Researcher: The target is a WXG100 family type VII secretion target protein from Lachnospiraceae. The site is a helical surface rich in charged residues, and the binder is an antibody Fv.

Target: MTSNIRLNYEKVMREAARLDGEENVFEEQVKKICGVAERLRHEWESPASAVCIQKIEQIAEEMTETRKKMQQTIELIELVATRIQHAEEETKRMAEQL

Starting design: VH: EVQLVESGGGLVQPGGSLRLSCAASGFTFDRYWMNWVRQAPGKGLEWVSYINRDDNYIYYADSVKGRFTISRDNAKNSLYLQMNSLRAEDTAVYYCARRSRGNVGGLFSRALDYWGQGTLVTVSS VL: DIVMTQSPLSLPVTPGEPASISCRSSQSLSVSNGPGFVDWYLQKPGQSPQLLIYLASNRASGVPDRFSGSGSGTDFTLKISRVEAEDVGVYYCMQSLLDPTFGQGTRLEIK

Predicted complex (target, then binder):
């Protein structure tokens, strides 16, 4: 299993950084959606508006949970790729000193 | 503008407990990983713990595992360190430190770019 | 744990002269062709640490350009081209590849 791992560390880390950038954009959209709910609360007072605002807030909550999963995945990619590459290079360095 | 202010230090007996707090301001606290670092009197720096944005990646130095608990409250812009079963070797100034979000060619820095003034914990009988 | 070893531990310097501080790690801190995961901090007397250099060679915001970092693999260096009185304090290297560890510190003093 471990003897045939192929890892392009630089490309994997660049793709993790790209995904992190997309998560930041996604997080900004969640904040904008929360802003809409707040503005509606100030401009529209009715039983209908209360329901609509609740639905918007629920959407923002679900998007926030997705953002957290993206963050976990990005961090896992970075951790695993870095540890695999570091371990392989350290093993090579130690072997060359024998 | 970035400010980190630690509090909660003091004198405690061995086996006792303390809770440290770090109040953050001047930046979007919930976008940053946070750290605790300590410095025993007259000694060097020792990393203690870090916590990610959403408190689902938490790591400790071996010297404090099982005794210390890092936590955060993003609504209050606050970082915490619960210290239990304190020992004389835990005597130190405890610093709150922010992990950089800086990036160089797609590689993220993990440096501690802002530090608080520290709070002294003394564990003595 | 990755051990960071600094030298010298004490560094008396004449103002206006260069200074050089070495940091050696027990494992490589450069992954692939990337920069080393080494950061440098200065703790001035009575103050908390402040970041000087990150990712081996990048100056933090507000850090004068007389400070520079270099190195790769297991050997890293902080250089001060012309030491000023305000540069006195203890310099620490830190590896940030794995769970962070600091060097012992180098006390820079004016002769």
């Amino acid at each position: 299993m471990t003897s045939n791992i192929r890892l392009n560390y630089e490309k994997v880390m660049r793709e993790a950084a790209r995904l992190d950038g997309e998560e930041n954009v996604f997080e900004e959209q969640v904040k904008k959606i929360c802003g809409v709910a707040e503005r509606l609360r100030h401009e529209w007072e009715s039983p209908a508006s209360a329901v609509c605002i609740q639905k918007i807030e629920q959407i923002a909550e679900e998007m926030t949970e997705t953002r957290k999963k993206m963050q976990q995945t990005i961090e896992l990619i970075e951790l695993v790729a870095t540890r695999i590459q570091h371990a392989e290079e350290e093993t090579k360095r130690m072997a060359e000193q024998l | 503008e970035v400010q980190l202010v630690e509090s909660g230090g003091g004198l405690v007996q061995p086996g006792g407990s303390l809770r440290l707090s770090c109040a953050a301001s001047g930046f979007t606290f919930d976008r940053y990983w946070m750290n605790w670092v300590r410095q025993a009197p007259g000694k060097g720096l020792e990393w203690v713990s870090y916590i990610n944005r959403d408190d689902n990646y938490i790591y400790y130095a071996d010297s404090v595992k099982g005794r210390f608990t890092i936590s955060r409250d993003n609504a209050k812009n606050s970082l915490y360190l619960q210290m239990n079963s304190l020992r004389a070797e835990d005597t130190a100034v405890y610093y709150c430190a922010r992990r950089s979000r800086g990036n160089v060619g797609g590689l993220f820095s993990r440096a501690l770019d802002y530090w608080g003034q520290g709070t002294l914990v003394t564990v003595s009988s | 744990d990755i051990v960071m070893t600094q030298s010298p531990l004490s560094l008396p310097v004449t103002p206006g002269e260069p200074a050089s501080i070495s940091c050696r790690s027990s494992q490589s801190l450069s992954v692939s062709n990337g920069p080393g995961f080494v950061d440098w901090y200065l703790q001035k007397p009575g103050q908390s640490p402040q970041l000087l250099i990150y990712l081996a060679s990048n100056r933090a915001s507000g850090v004068p350009d007389r400070f520079s970092g270099s190195g790769s693999g297991t050997d890293f260096t902080l250089k001060i081209s012309r030491v000023e009185a305000e540069d006195v304090g203890v310099y620490y290297c830190m590896q940030s590849l794995l769970d962070p560890t600091f060097g012992q510190g180098t006390r820079l003093e004016i002769k």

Modeller: All structures and binding effects here are computed predictions, not measurements. Numbering is sequential along each chain, and antibody residues are marked heavy-chain or light-chain.

Researcher: Does heavy-chain R31→G/Y59→H with light-chain L97→F strengthen binding?

Modeller: No, predicted binding gets far weaker, with no reliable placement on the target. Glycine cannot make heavy-chain R31's salt bridges to target E27 and E28. Heavy-chain Y59 only grazes target L79 beforehand, while light-chain L97 rests against target H86. No single mutation can be blamed.

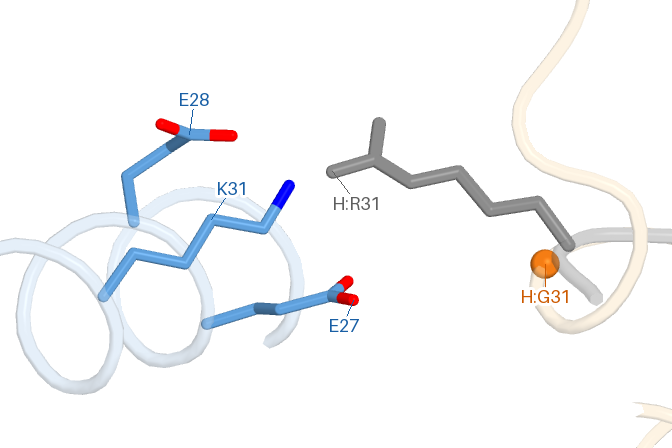
Heavy-chain R31→G near target E27, E28 and K31, with the old side chain gray, the new one orange and target residues blue. The close-ups each come from a single predicted structure, whose polar contacts are dashed; the discussion ignores those that don't recur across predictions.

Researcher: Does the heavy-chain D55→G/N56→T/Y57→L variant bind more tightly than the starting design?

Modeller: No, about as tightly in the model. Heavy-chain position 55 has no steady contact either way, while N56 and Y57 give up theirs around target Q72 and E75. Heavy-chain R53 gains a salt bridge to target E75, and heavy-chain D54 a hydrogen bond to target Q72, which may compensate.

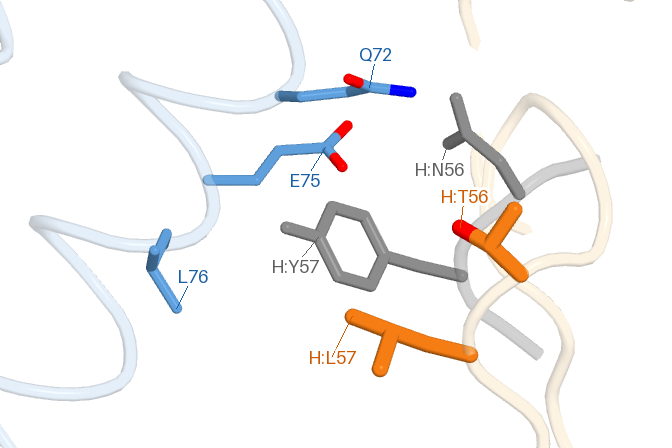
Heavy-chain N56→T/Y57→L with target Q72, E75 and L76.

Researcher: Rate light-chain N33→S: helps, hurts, or neutral?

Modeller: Neutral, as predicted. The asparagine has no stable partner, whereas serine hydrogen-bonds to target E10 through its backbone and side chain. Such bonds may merely replace bonds to water.

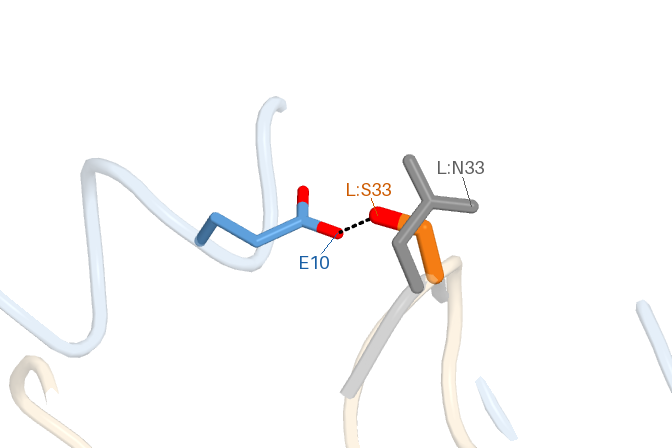
Light-chain N33→S with target E10.

Researcher: Does light-chain L97→Q bring about stronger binding?

Modeller: No, computed binding weakens sharply, and no dependable complex emerges. Leucine lies against target H86, and a polar amide probably replaces that nonpolar contact with the ring poorly.

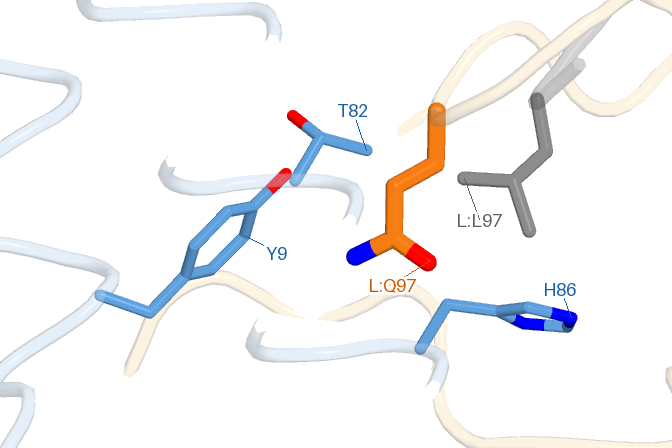
Light-chain L97→Q with target Y9, T82 and H86.

Researcher: I'm worried light-chain S30→R might wreck binding. Should I be?

Modeller: No, it seems to leave predicted binding alone. Serine just brushes target E89. Arginine forms a salt bridge with it but also approaches target K92, so attraction and repulsion may cancel. The starting design remains the current lead.

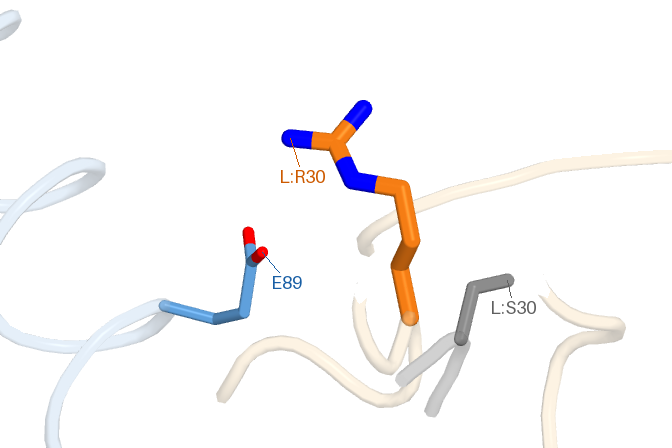
Light-chain S30→R with target E89.

Researcher: Can you tell me whether light-chain S28→L damages the interface?

Modeller: It is predicted to benefit binding, and this variant becomes the current lead. The backbone hydrogen bonds to target H86 and E90 persist, and leucine adds packing against target E89 and R93. Charged side chains have hydrocarbon stems, which plausibly suit leucine. The gain comes despite heavy-chain N56 losing contact with target Q72.

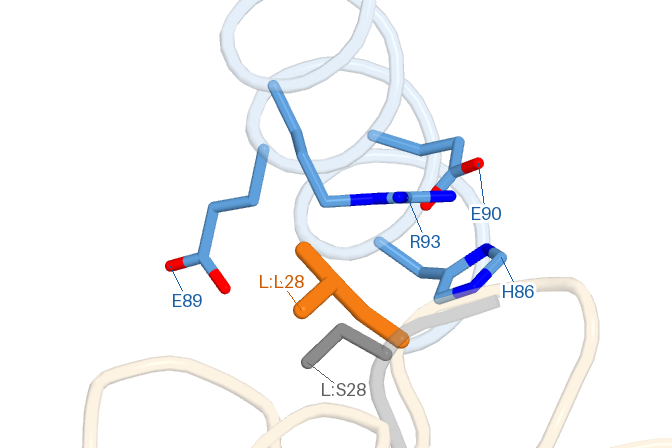
Light-chain S28→L with target H86, E89, E90 and R93.

Researcher: Does heavy-chain R53→D/D54→Q with light-chain L28→P strengthen binding?

Modeller: No, modelled binding gets much weaker, with no trustworthy pose. In the current lead, heavy-chain R53 pairs with target E27, and heavy-chain D54 with target R67. These mutations reverse one charge and remove the other. Proline also lacks the amide hydrogen that light-chain position 28 may need for its backbone bonding. Any of these could contribute.

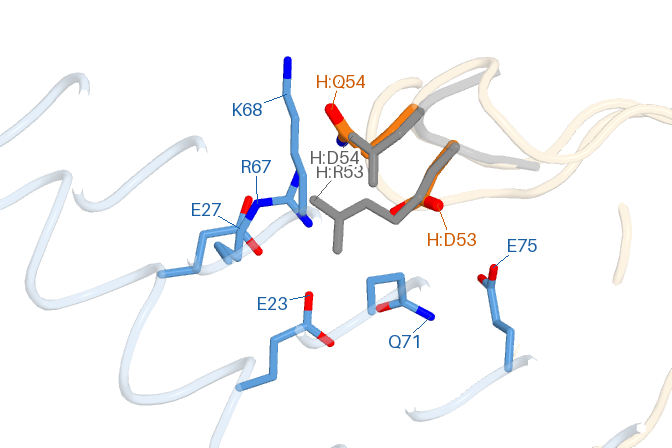
Heavy-chain R53→D/D54→Q laid onto the earlier design's pose, with target E23, E27, R67, K68, Q71 and E75.

Researcher: Does the light-chain L97→A variant bind more tightly than the current lead?

Modeller: No, far less tightly by prediction, and its placement is uncertain. Leucine sits against target T82 and H86. Since glutamine also fares badly, the position seems to need both bulk and nonpolar character.

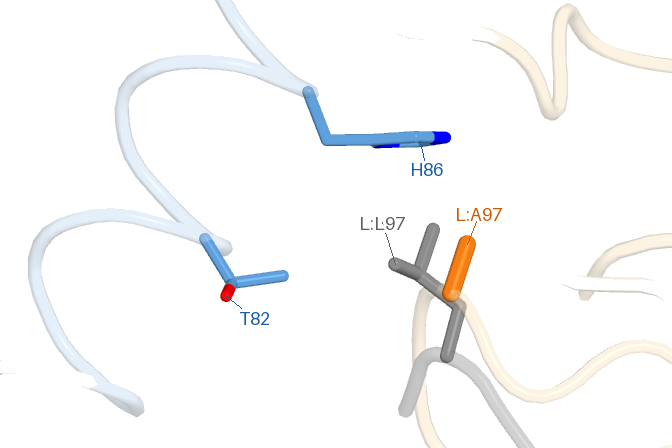
Light-chain L97→A with target T82 and H86.

Researcher: Rate heavy-chain R31→S/F108→L with light-chain S32→P: helps, hurts, or neutral?

Modeller: It hurts predicted binding badly, leaving no credible docking. Heavy-chain R31 loses the charge behind its salt bridges, and heavy-chain F108 loses the ring lying against target A17 and D20. Proline may disturb light-chain S32's contact with target Y9 and backbone bond to target E89. This step cannot separate those effects.

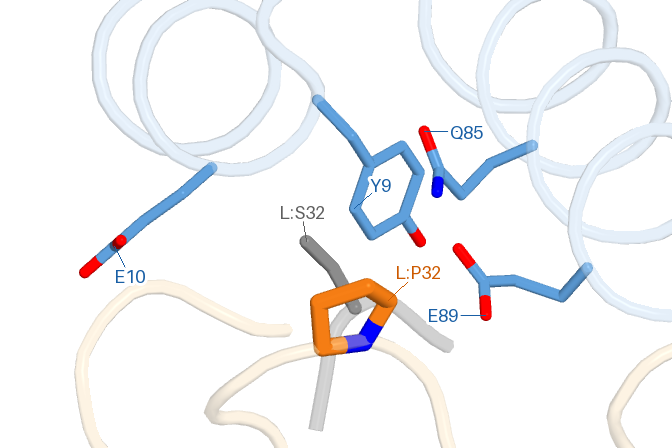
Light-chain S32→P with target Y9, E10, Q85 and E89.

Researcher: Does heavy-chain D54→Y/Y57→S with light-chain S32→N bring about stronger binding?

Modeller: No, computed binding weakens greatly, with no convincing arrangement. Heavy-chain D54 loses the charge that pairs with target R67, heavy-chain Y57 loses its ring beside target Q72 and E75, and light-chain S32 grows next to target Y9. Leucine is tolerated at heavy-chain 57 in an earlier combination, so losing that ring may not be the main cause.

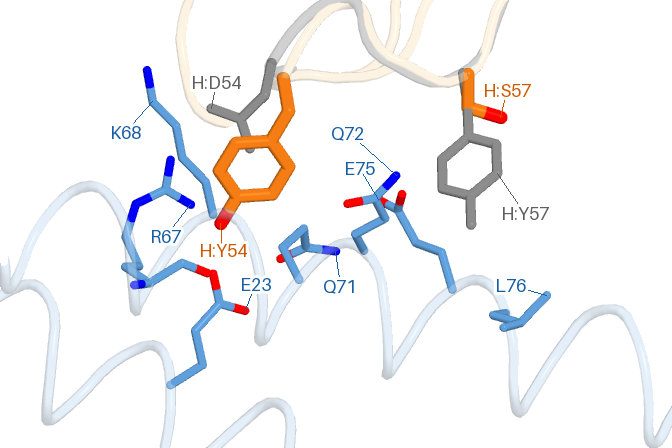
Heavy-chain D54→Y/Y57→S laid onto the earlier design's pose, with target residues including R67, K68, Q72 and E75.

Researcher: Should I worry that heavy-chain R110→Q might wreck binding?

Modeller: No, expected binding is about unchanged. Arginine only skims target T82 here, so there seems little to lose. Glutamine makes no lasting contact, and heavy-chain N56 again meets target Q72. The current lead keeps its arginine.

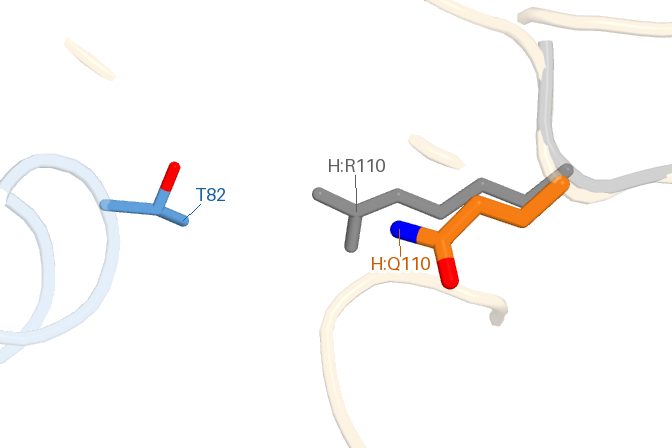
Heavy-chain R110→Q with target T82.

Researcher: Would you be able to tell me whether heavy-chain N52→F damages the interface?

Modeller: Yes, predicted binding suffers. Asparagine hydrogen-bonds to target E75, which phenylalanine cannot do, and the ring hardly reaches target L79. The pose shifts, and salt bridges from heavy-chain R31 to target E28 and heavy-chain R53 to target E27 disappear. The added bulk may be displacing the antibody.

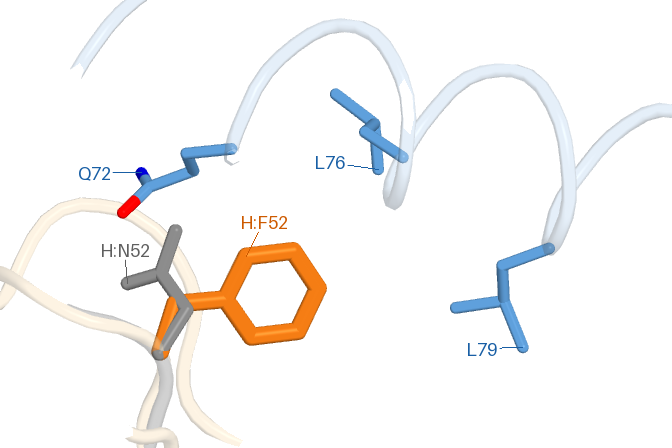
Heavy-chain N52→F, the old binder laid onto the new pose, with target Q72, L76 and L79.

Researcher: Does heavy-chain W33→Y/R53→N/G106→F strengthen binding?

Modeller: Yes, it strengthens modelled binding, and all three mutations enter the current lead. Heavy-chain F106 lies against target E10, M13 and R14, where glycine offers almost no contact. Heavy-chain N53 gives up the salt bridge to target E27 but escapes the like charge of target R67, and hydrogen-bonds to target Q71, Q72 and the K68 backbone. Heavy-chain Y33 loses tryptophan's hydrogen bond to target E75 but fits against both Q71 and E75.

Nearby, heavy-chain D30 now pairs with target R67, and heavy-chain R31 switches its salt bridging from target E27 and E28 to E23. Added packing and better polar matching could both help, but no mutation is isolated.

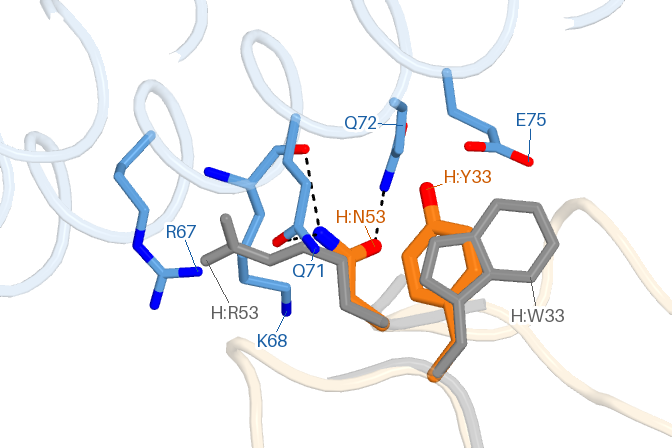
Heavy-chain W33→Y/R53→N, the old binder laid onto the new pose, with target R67, K68, Q71, Q72 and E75.

Researcher: Does heavy-chain D30→F/F108→S with light-chain L28→T bind more tightly than the current lead?

Modeller: No, much less tightly in the prediction. Heavy-chain F30 touches target E27 and R67 but lacks aspartate's salt bridge. Heavy-chain F108 spans target A16, A17, D20, I74 and E78, whereas serine scarcely reaches E78. Light-chain T28 keeps the backbone bonds but loses the packing against target E89 and R93. These losses may add up.

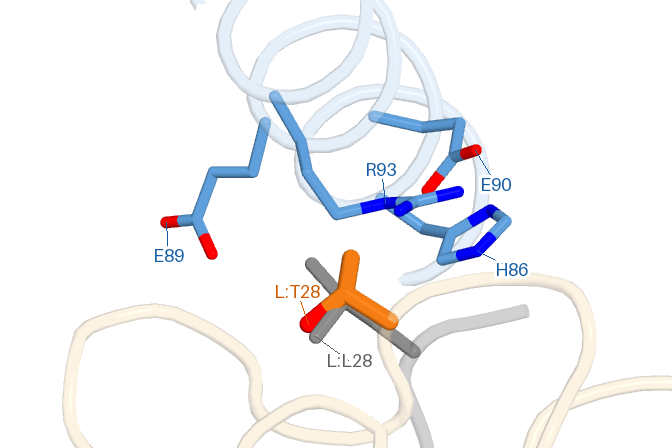
Light-chain L28→T with target H86, E89, E90 and R93.

Researcher: Rate heavy-chain Y57→V with light-chain L28→H/L97→H: helps, hurts, or neutral?

Modeller: It hurts computed binding severely, with no reliable complex to inspect. Heavy-chain Y57 only grazes target Q72 and L76 in the current lead, so suspicion falls on replacing the leucines against target H86, E89 and R93. That fits the other light-chain 97 variants but remains an inference.

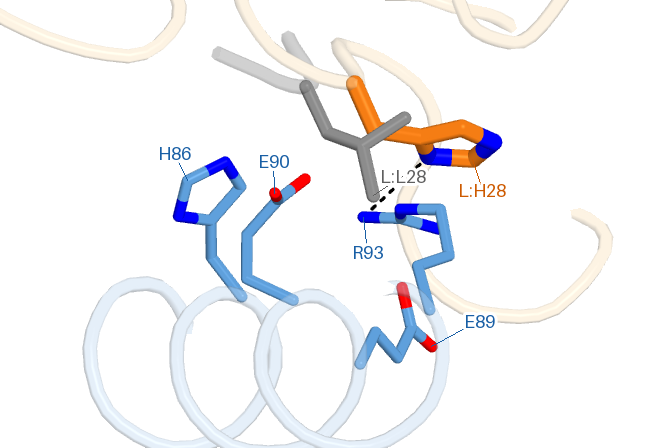
Light-chain L28→H with target H86, E89, E90 and R93.

Researcher: Which design is best overall?

Modeller: The one carrying light-chain S28→L and heavy-chain W33→Y/R53→N/G106→F. Its predicted binding is far better than the starting design's, with moderate confidence in the interface.

Final design: VH: EVQLVESGGGLVQPGGSLRLSCAASGFTFDRYYMNWVRQAPGKGLEWVSYINNDDNYIYYADSVKGRFTISRDNAKNSLYLQMNSLRAEDTAVYYCARRSRGNVGFLFSRALDYWGQGTLVTVSS VL: DIVMTQSPLSLPVTPGEPASISCRSSQLLSVSNGPGFVDWYLQKPGQSPQLLIYLASNRASGVPDRFSGSGSGTDFTLKISRVEAEDVGVYYCMQSLLDPTFGQGTRLEIK

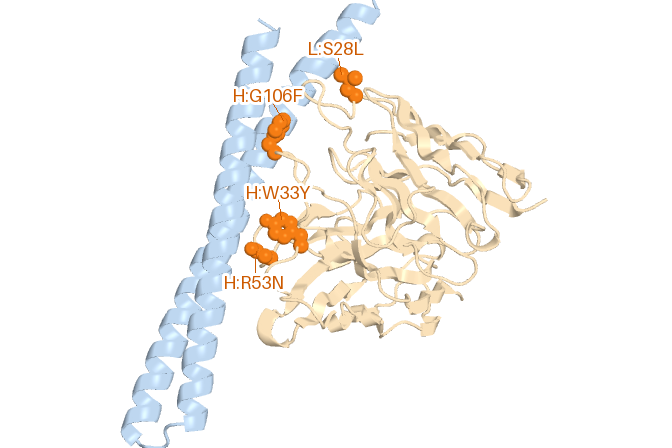
The final complex, with the target pale blue, the binder pale orange and side chains that differ from the start as orange spheres.

Researcher: What does this target want from a binder?

Modeller: Despite the target's many charges, the predictions favor substantial nonpolar side chains: light-chain L97 against target H86, light-chain L28 against target E89 and R93, and heavy-chain F106 and F108 around target M13 and A17. Only the leucines have support from single mutations.

Around these, the favored design is polar and matches charges. Heavy-chain N53 bonds to target Q71 and Q72, with heavy-chain Y33 alongside. Heavy-chain D30 and D54 meet target R67 and K68, while heavy-chain R31, R99, R101 and R110 engage the target's acidic D20, E23, E75 and E78.

The predictions argue against small or polar residues at light-chain 97, a bulky ring at heavy-chain 52 and, less certainly, prolines at light-chain 28 and 32 or shrinking heavy-chain 31 and 108. An extra hydrogen bond or salt bridge alone need not improve predicted binding.